# Fitting a helical minibinder to an Hsp20 protein

A leucine sits in a loop of the target, an Hsp20/alpha crystallin family protein from Gammaproteobacteria, offering a hydrophobic side chain among glycines and aspartates. Beside it lie strands that mix nonpolar and charged residues. The binder facing this site is a helical protein of 70 residues.

Target sequence: MATRKIDKNDWQHYFDHLSSVMPTFLTEIEVAGLDIGDQVEGEWVPLTGISYDPNDDVLTVEIDNGKVLHNIRNPQEVVVDEDDAGLHSIEVKCGYGHLHILKLKTPLDLPPAK

Starting binder sequence: SPLSEEERRYRYLRRVFRRLMREFIIAYFEGRLDDAERVLEEMEELVKEMPEKQFFIIYRWLRRHLEEAQ

Here is the predicted structure of the unmutated complex.
């Protein structure tokens, strides 16, 4: 099990690649903050995409083909948890003091980018 | 259908974790840093029993907040 910080300059490419190769996954979305405690925003919901817009500085998690969008504004740090089975989770710290955690129900074996 | 034993255990442990997090937050904002430390020690023992890595991630993040306040 290994965590890896994704450099901000690589976020758009990383998430574009992830979204291009992933099938629909069940994901659990958890948000923690000293002002809100630990909140489960979605429990095993269908993850259909993730993108980062550097112009708006927003990381968007697309649920159920866009029926629900989980927007993370001013993301400051992206850390992924990977091992031989694949990607297990993505954690994002935002500038509003919240930690967003996306847990994949089954690990995603992410092929290399072209 | 009825919850599995693993699902019941997960829900129980998550409930305990959320209670400890609330206790930490209260102590932290009231300036009771020794009490906040004791709650973090309880959370540390709890997360050792939890295979779900997100709880260790949140615990570590809370510990950094306490360290910065000291």
């Amino acid at each position: 099990m290994a965590t890896r910080k994704i450099d901000k300059n690589d976020w758009q490419h990383y998430f574009d690649h992830l979204s291009s190769v992933m099938p629909t996954f069940l994901t659990e979305i958890e948000v923690a903050g000293l002002d809100i405690g630990d909140q489960v925003e979605g429990e095993w919901v269908p993850l259909t995409g993730i993108s980062y817009d550097p112009n708006d500085d927003v990381l968007t998690v697309e649920i159920d083909n866009g029926k629900v969008l989980h927007n993370i504004r001013n993301p400051q740090e992206v850390v992924v948890d990977e091992d031989d089975a694949g990607l297990h989770s993505i954690e994002v710290k935002c500038g509003y003091g919240h930690l967003h955690i996306l847990k994949l129900k089954t690990p995603l074996d992410l092929p290399p980018a072209k | 259908s009825p919850l599995s034993e693993e699902e019941r255990r997960y829900r129980y442990l998550r409930r305990v974790f959320r209670r400890l997090m609330r206790e930490f937050i209260i102590a932290y904002f009231e300036g009771r840093l020794d009490d906040a430390e004791r709650v973090l020690e309880e959370m540390e023992e709890l997360v050792k029993e939890m295979p779900e890595k997100q709880f260790f991630i949140i615990y570590r993040w809370l510990r950094r907040h306490l360290e910065e306040a000291q």

All structures and binding outcomes here are a computer model's predictions, not measurements.

At the start, binder residues Ile25, Tyr28 and Phe29 on helix 1 and His65 on helix 3 gather around that leucine, target Leu34. Helix 1 also reaches the target's acidic Glu28 and Asp38, while helix 3 crosses its Ala32, Leu99 and Ile101. Each candidate is made from the best binder so far, called the working design, and compared with it. Mutations always refer to the binder.

## The leucine loop and its flanks

The first candidate carries L62F, in helix 3, and scores below the starting design. Binder Leu62 only grazes target Leu34, and with phenylalanine in its place the complex cannot be modelled reliably. The rigid ring may be hard to accommodate among its present neighbours, but there are no dependable contacts to confirm this.

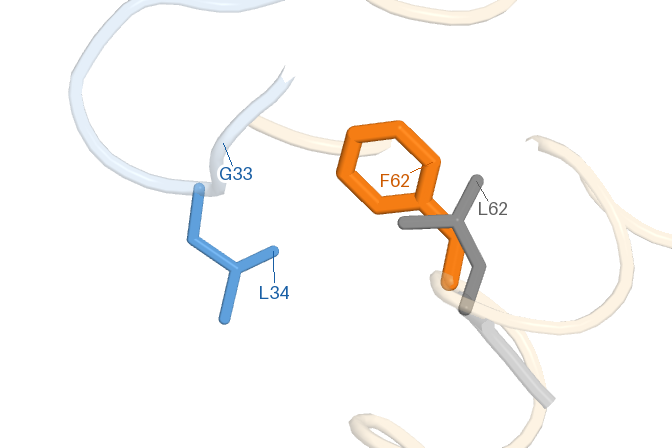
L62F near target Gly33 and Leu34, with the old side chain in gray, the new one in orange and target residues in blue. These views use one predicted model apiece and draw its polar contacts as dashes; some don't hold up in repeat predictions, and the text doesn't count them.

Pairing M21A with I25G in helix 1 gives a candidate that scores above the starting design. Binder Met21 lies against target Gly37 and Asp38, whereas alanine reaches only Gly37, and glycine at 25 all but gives up Leu34. Other binder residues gain contacts: Phe17 meets target Asp38, Phe24 meets Leu34 and Phe29 meets Asp35. Removing bulk plausibly lets these rings settle closer, though neither mutation can be credited alone. Both enter the working design.

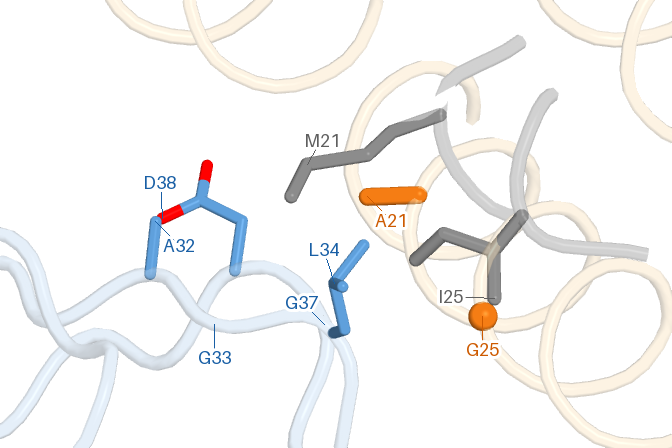
M21A and I25G beside target Gly33, Leu34, Gly37 and Asp38.

## Helix 3 across the strands

With W61F, the candidate scores far above the working design. Binder Trp61 spreads over target Ala32, Gly33, Gly97, His98 and Leu99. The smaller phenylalanine keeps His98 and Leu99 and adds Lys93. Along the same helix, binder Ile57 now reaches target Ile101, and binder Leu62 rests on target Gly33. A compact ring seems to seat the helix better, even though it covers less of the target itself. Phe61 is carried forward.

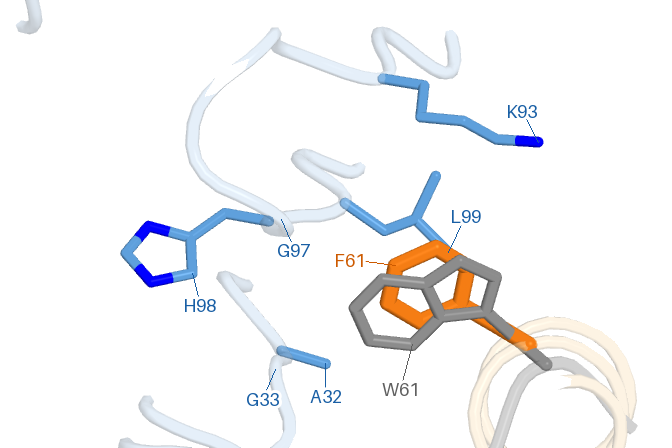
W61F with target Ala32, Gly33, Lys93, His98 and Leu99.

One turn back along the helix, I58V scores below the working design. Binder Ile58 lies against target Ala32 and Ile101. Valine, a carbon shorter, keeps Ala32 but trades Ile101 for Asp38. Contact also lapses between binder Leu62 and target Gly33, and between binder Arg14 and target Val40. The likely cost is the exchange of a hydrophobic partner for a charged one that valine cannot complement.

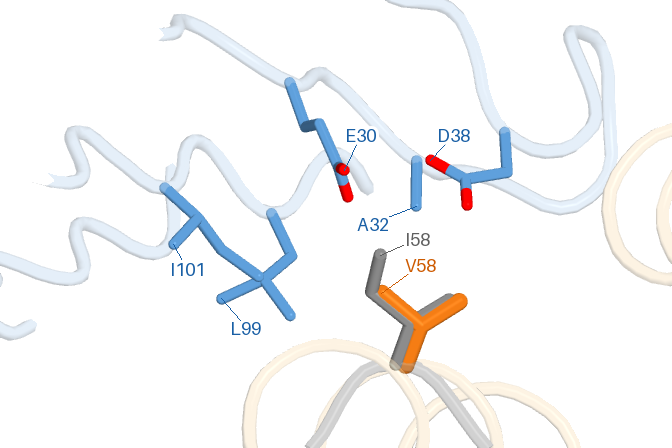
I58V among target Ala32, Asp38 and Ile101.

## Where loop meets strand

The combination of F24Y in helix 1 and L62Q in helix 3 scores far below the working design. Binder Tyr24 touches target Leu34 just as phenylalanine does. Binder Gln62 stays against target Gly33 and adds hydrogen bonds to the backbone of Gly33 and Leu34. Meanwhile, binder Arg18 exchanges its hydrogen bond to the target's Asp38 backbone for salt bridges with Glu30 and Asp38. Polar groups must shed water to enter an interface, and the new bonds may not repay that cost. Either mutation could be responsible.

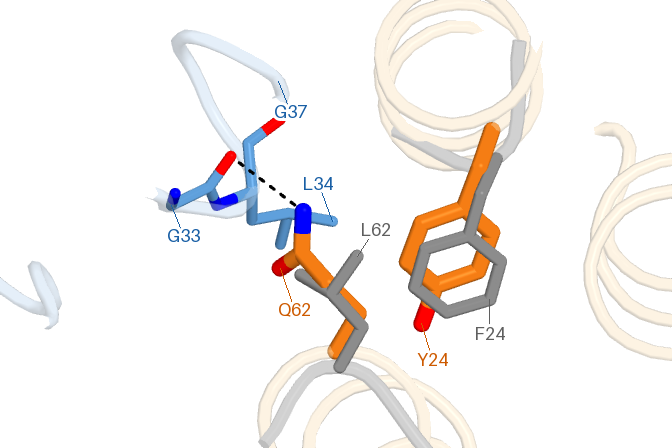
F24Y and L62Q around target Gly33, Leu34 and Gly37.

G25I with L62Y also scores far below the working design. In that design, binder Gly25 leaves space near target Leu34, and binder Leu62 covers target Gly33. Enlarging both leaves no trustworthy model of the complex. Crowding at the loop or a poorly placed tyrosine hydroxyl are possible causes, but they cannot be told apart here.

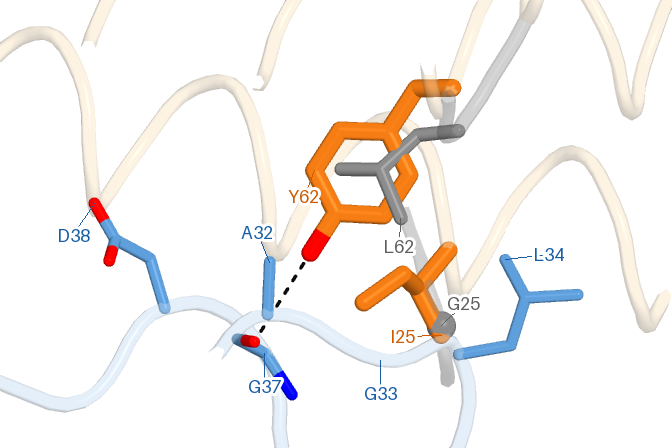
G25I and L62Y near target Gly33, Leu34 and Gly37.

A candidate combining F29K in helix 1 with I57L in helix 3 scores below the working design. Binder Phe29 covers target Leu34 and Asp35, while lysine finds no lasting partner despite the aspartate's opposite charge. Leucine at 57 retains isoleucine's contacts with target Glu91 and Ile101. The binder's salt bridges shift too, with Arg14 losing target Glu28 and Glu43, and Arg18 gaining target Glu30 and Asp38. Losing the ring over the loop is a plausible cause, though this pair does not isolate it.

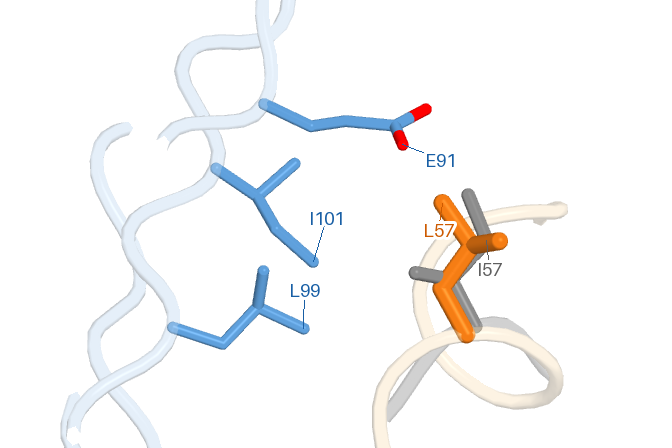
I57L against target Glu91, Leu99 and Ile101.

On its own, L62E scores far below the working design. Binder Leu62 offers a nonpolar surface to target Gly33, and the glutamate version yields no reliable bound arrangement. Chemistry suggests a reason: a carboxylate is costly to bury against glycine, especially near the target's negatively charged Asp35 and Asp38.

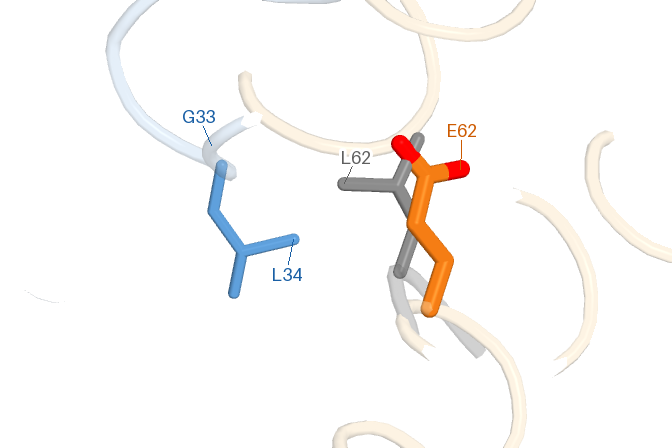
L62E next to target Gly33 and Leu34.

## The glutamates around target Ile101

Q54R, in helix 3, scores above the working design. Binder Gln54 leans on target Ile101. Arginine preserves that contact, lies along Lys103 and forms salt bridges with Glu28 and Glu30. Binder Arg14 and Ile58 also engage target Glu30, although Arg14 lets go of target Val40 and Glu43. Arginine appears to suit this mixed surface, with its hydrocarbon stem on the nonpolar part and its charged tip at the acids. The working design now holds M21A, I25G, W61F and Q54R.

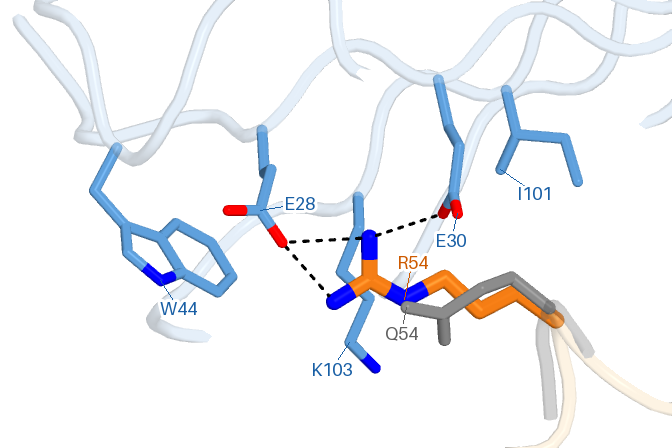
Q54R with target Glu28, Glu30, Ile101 and Lys103.

Together, I26R in helix 1 and I57L in helix 3 score about level with the working design. Binder position 26 has no persistent contact with the target as either isoleucine or arginine. Binder Ile57 now touches only target Glu91, and leucine adds Ile101, while binder Phe61 picks up target Gly97. These additions bring no evident benefit.

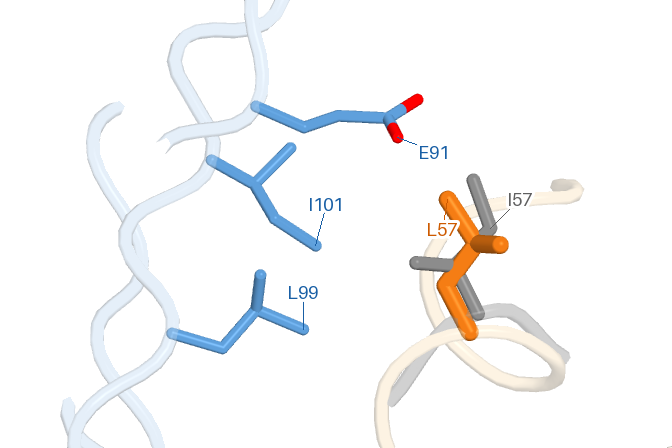
I57L beside target Glu91, Leu99 and Ile101.

Taken alone, I57L again scores on a par with the working design, so isoleucine stays. Leucine once more keeps target Glu91 and adds Ile101, suggesting that either shape fits. This single mutation helps to interpret the earlier pairs: I26R looks neutral, and F29K becomes the likelier cause of its candidate's drop, although that comparison predates Arg54.

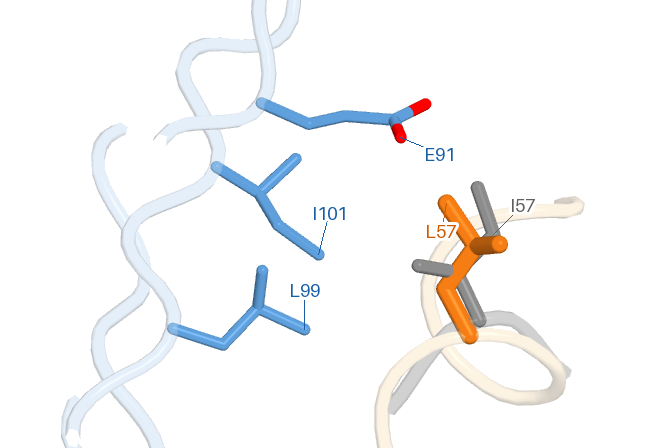
I57L facing the target's Glu91, Leu99 and Ile101.

## Side chains facing target Leu34, Ala32 and Gly37

The helix 1 mutation Y28V scores far below the working design. Both tyrosine and valine touch target Leu34, and the only other change is a new contact between binder Arg18 and target Val40, so the contacts do not explain the drop. One possibility is that a broad ring covers the leucine more fully than valine, which is also less favorable in a helix.

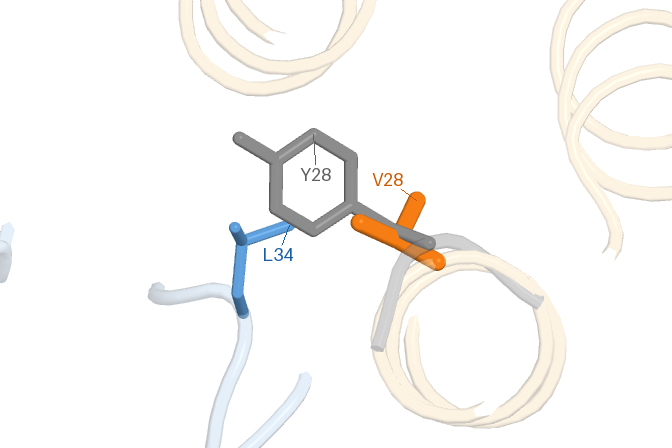
Y28V alongside target Leu34.

When I58V is tried with Arg54 present, it scores far below the working design. Binder Ile58 by now spans target Glu30, Ala32 and Ile101, whereas valine meets Ala32 and Asp38. The same shift away from Ile101 has appeared in both backgrounds, which strengthens the inference that isoleucine's extra reach matters.

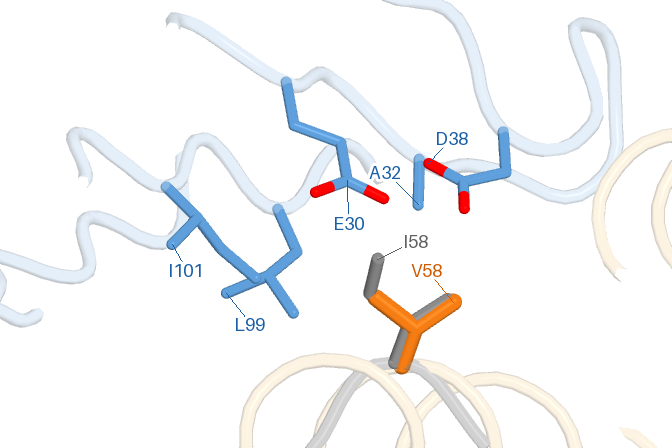
I58V with target Glu30, Ala32, Asp38 and Ile101.

R22G, in helix 1, scores about the same as the working design and is not kept. Binder Arg22 only brushes target Gly37, as does glycine. Removing a whole side chain apparently costs little when it has so small a part in the interface.

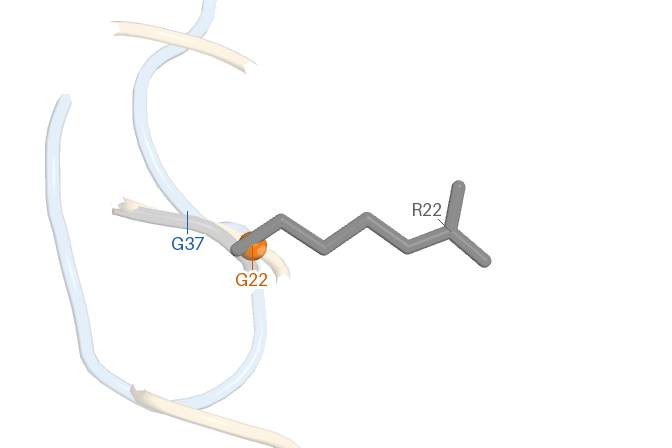
R22G near target Gly37.

## Charged positions in and around the interface

The R54W candidate scores below the working design. Tryptophan keeps arginine's contacts with target Ile101 and Lys103 and adds Ser89, but the salt bridges to Glu28 and Glu30 disappear. Binder Arg14 also ends up near the like charge of target Lys103. Since arginine outperforms both glutamine and tryptophan, positive charge probably matters more here than size.

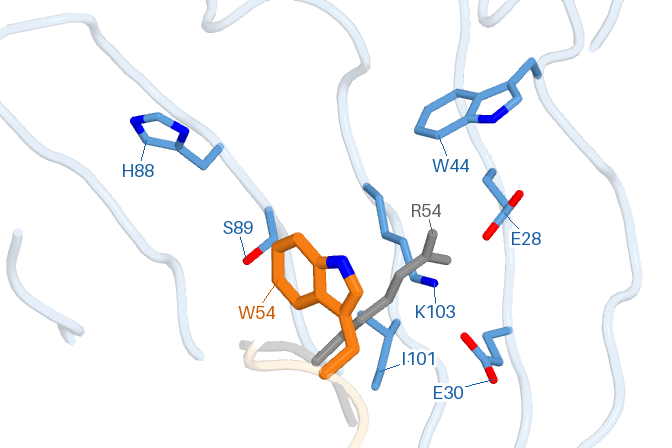
R54W among target Glu28, Glu30, Ser89, Ile101 and Lys103.

In helix 2, E45A scores roughly even with the working design, which stays as it is. Neither glutamate nor alanine makes sustained contact with the target, consistent with a position outside the interface.

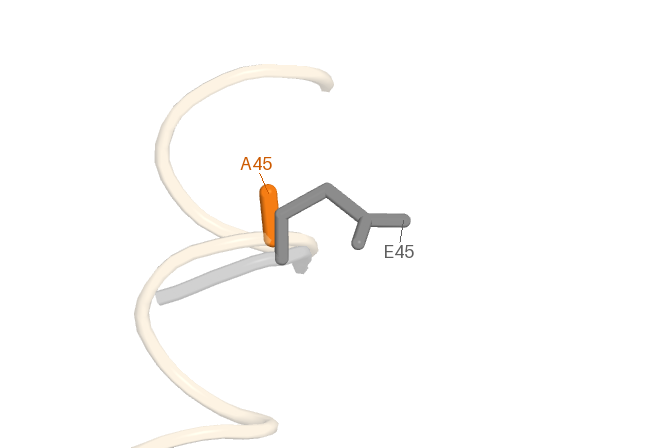
E45A, with no target residue close enough to be drawn.

K53Y and L62F, both in helix 3, together score level with the working design and are not adopted. Binder Lys53 forms a salt bridge with target Asp81, whereas tyrosine lies against Met1, Thr3 and Asp81. Phenylalanine at 62 keeps target Gly33 and adds Leu34. Recall that L62F alone scores below the starting design. The intervening mutations may have made room for the ring, or Tyr53 may offset its cost.

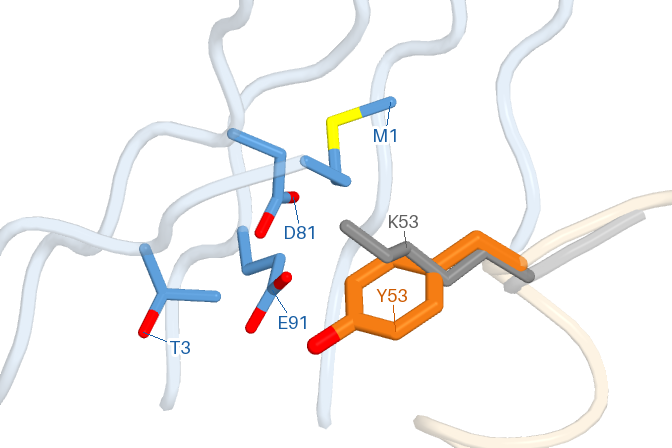
K53Y with target Met1, Thr3, Asp81 and Glu91.

## The strand at target Gly37 and Asp38

The charge reversal R22E scores much like the working design, and arginine is retained. Either side chain makes only glancing contact with target Gly37. With arginine, glycine and glutamate all comparable, predicted binding seems insensitive to the chemistry of binder position 22.

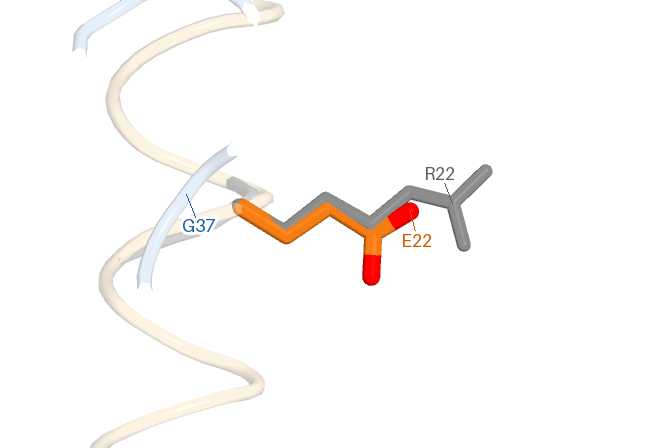
R22E beside target Gly37.

Combining F17H in helix 1 with I58V in helix 3 produces a candidate that scores far below the working design. Histidine keeps phenylalanine's contact with target Asp38 and adds a hydrogen bond to it. Valine again abandons target Glu30 and Ile101 for Asp38. Salt bridges from binder Arg14 to target Glu30 and from binder Lys53 to target Asp81 are lost as well. Because I58V alone causes a large drop, it could account for this one, leaving histidine's effect unresolved.

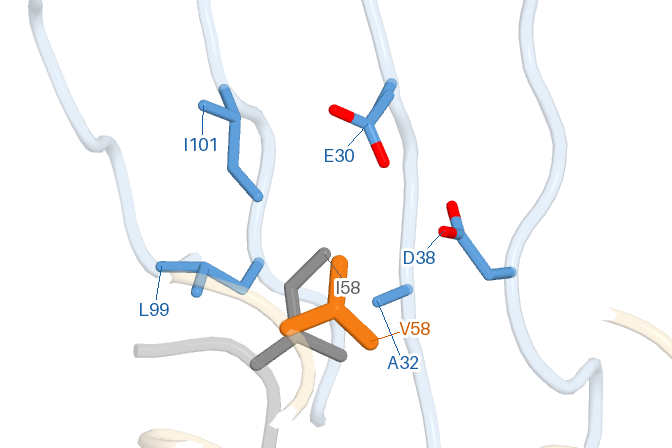
I58V amid target Glu30, Ala32, Asp38 and Ile101.

## The whole interface

The best design overall carries M21A, I25G, Q54R and W61F. It scores far above the starting design, and its interface is predicted with confidence.

Final binder sequence: SPLSEEERRYRYLRRVFRRLAREFGIAYFEGRLDDAERVLEEMEELVKEMPEKRFFIIYRFLRRHLEEAQ

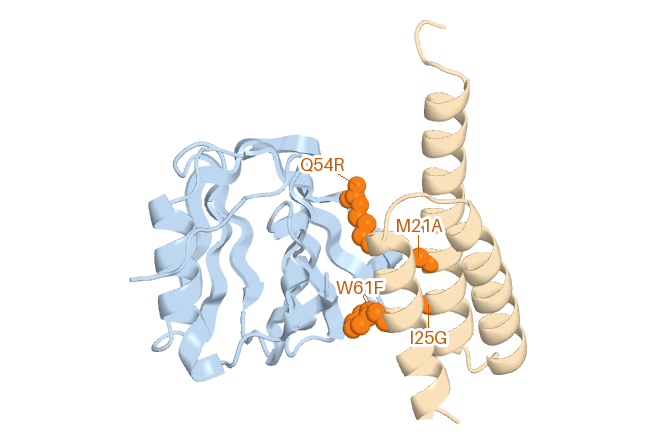
The final complex, with the target in pale blue, the binder in pale orange and the side chains that differ from the start as orange spheres.

Around target Leu34, the predictions favor an aromatic cluster, supplied by binder Phe24, Tyr28 and Phe29, with His65 alongside. The evidence for a ring is most direct at position 28. Small residues at binder positions 21 and 25 are favored as a pair, perhaps because they let that cluster approach.

Across the strands, the predictions favor nonpolar side chains of the appropriate size: isoleucine at binder position 58 over target Ala32 and Ile101, phenylalanine at 61 against target His98 and Leu99, and leucine at 62 on target Gly33. The target's Glu28 and Glu30 are best met by positive charge, from binder Arg54 together with Arg14. Binder positions 22, 26, 45 and 57 appear to tolerate the substitutions tried.

For predicted binding, the things to avoid are valine at binder position 28 or 58, tryptophan at 61, loss of the positive charge at 54, and glutamate at 62. Other polar residues at 62 and lysine at 29 also look unfavorable, though that evidence comes only from paired mutations.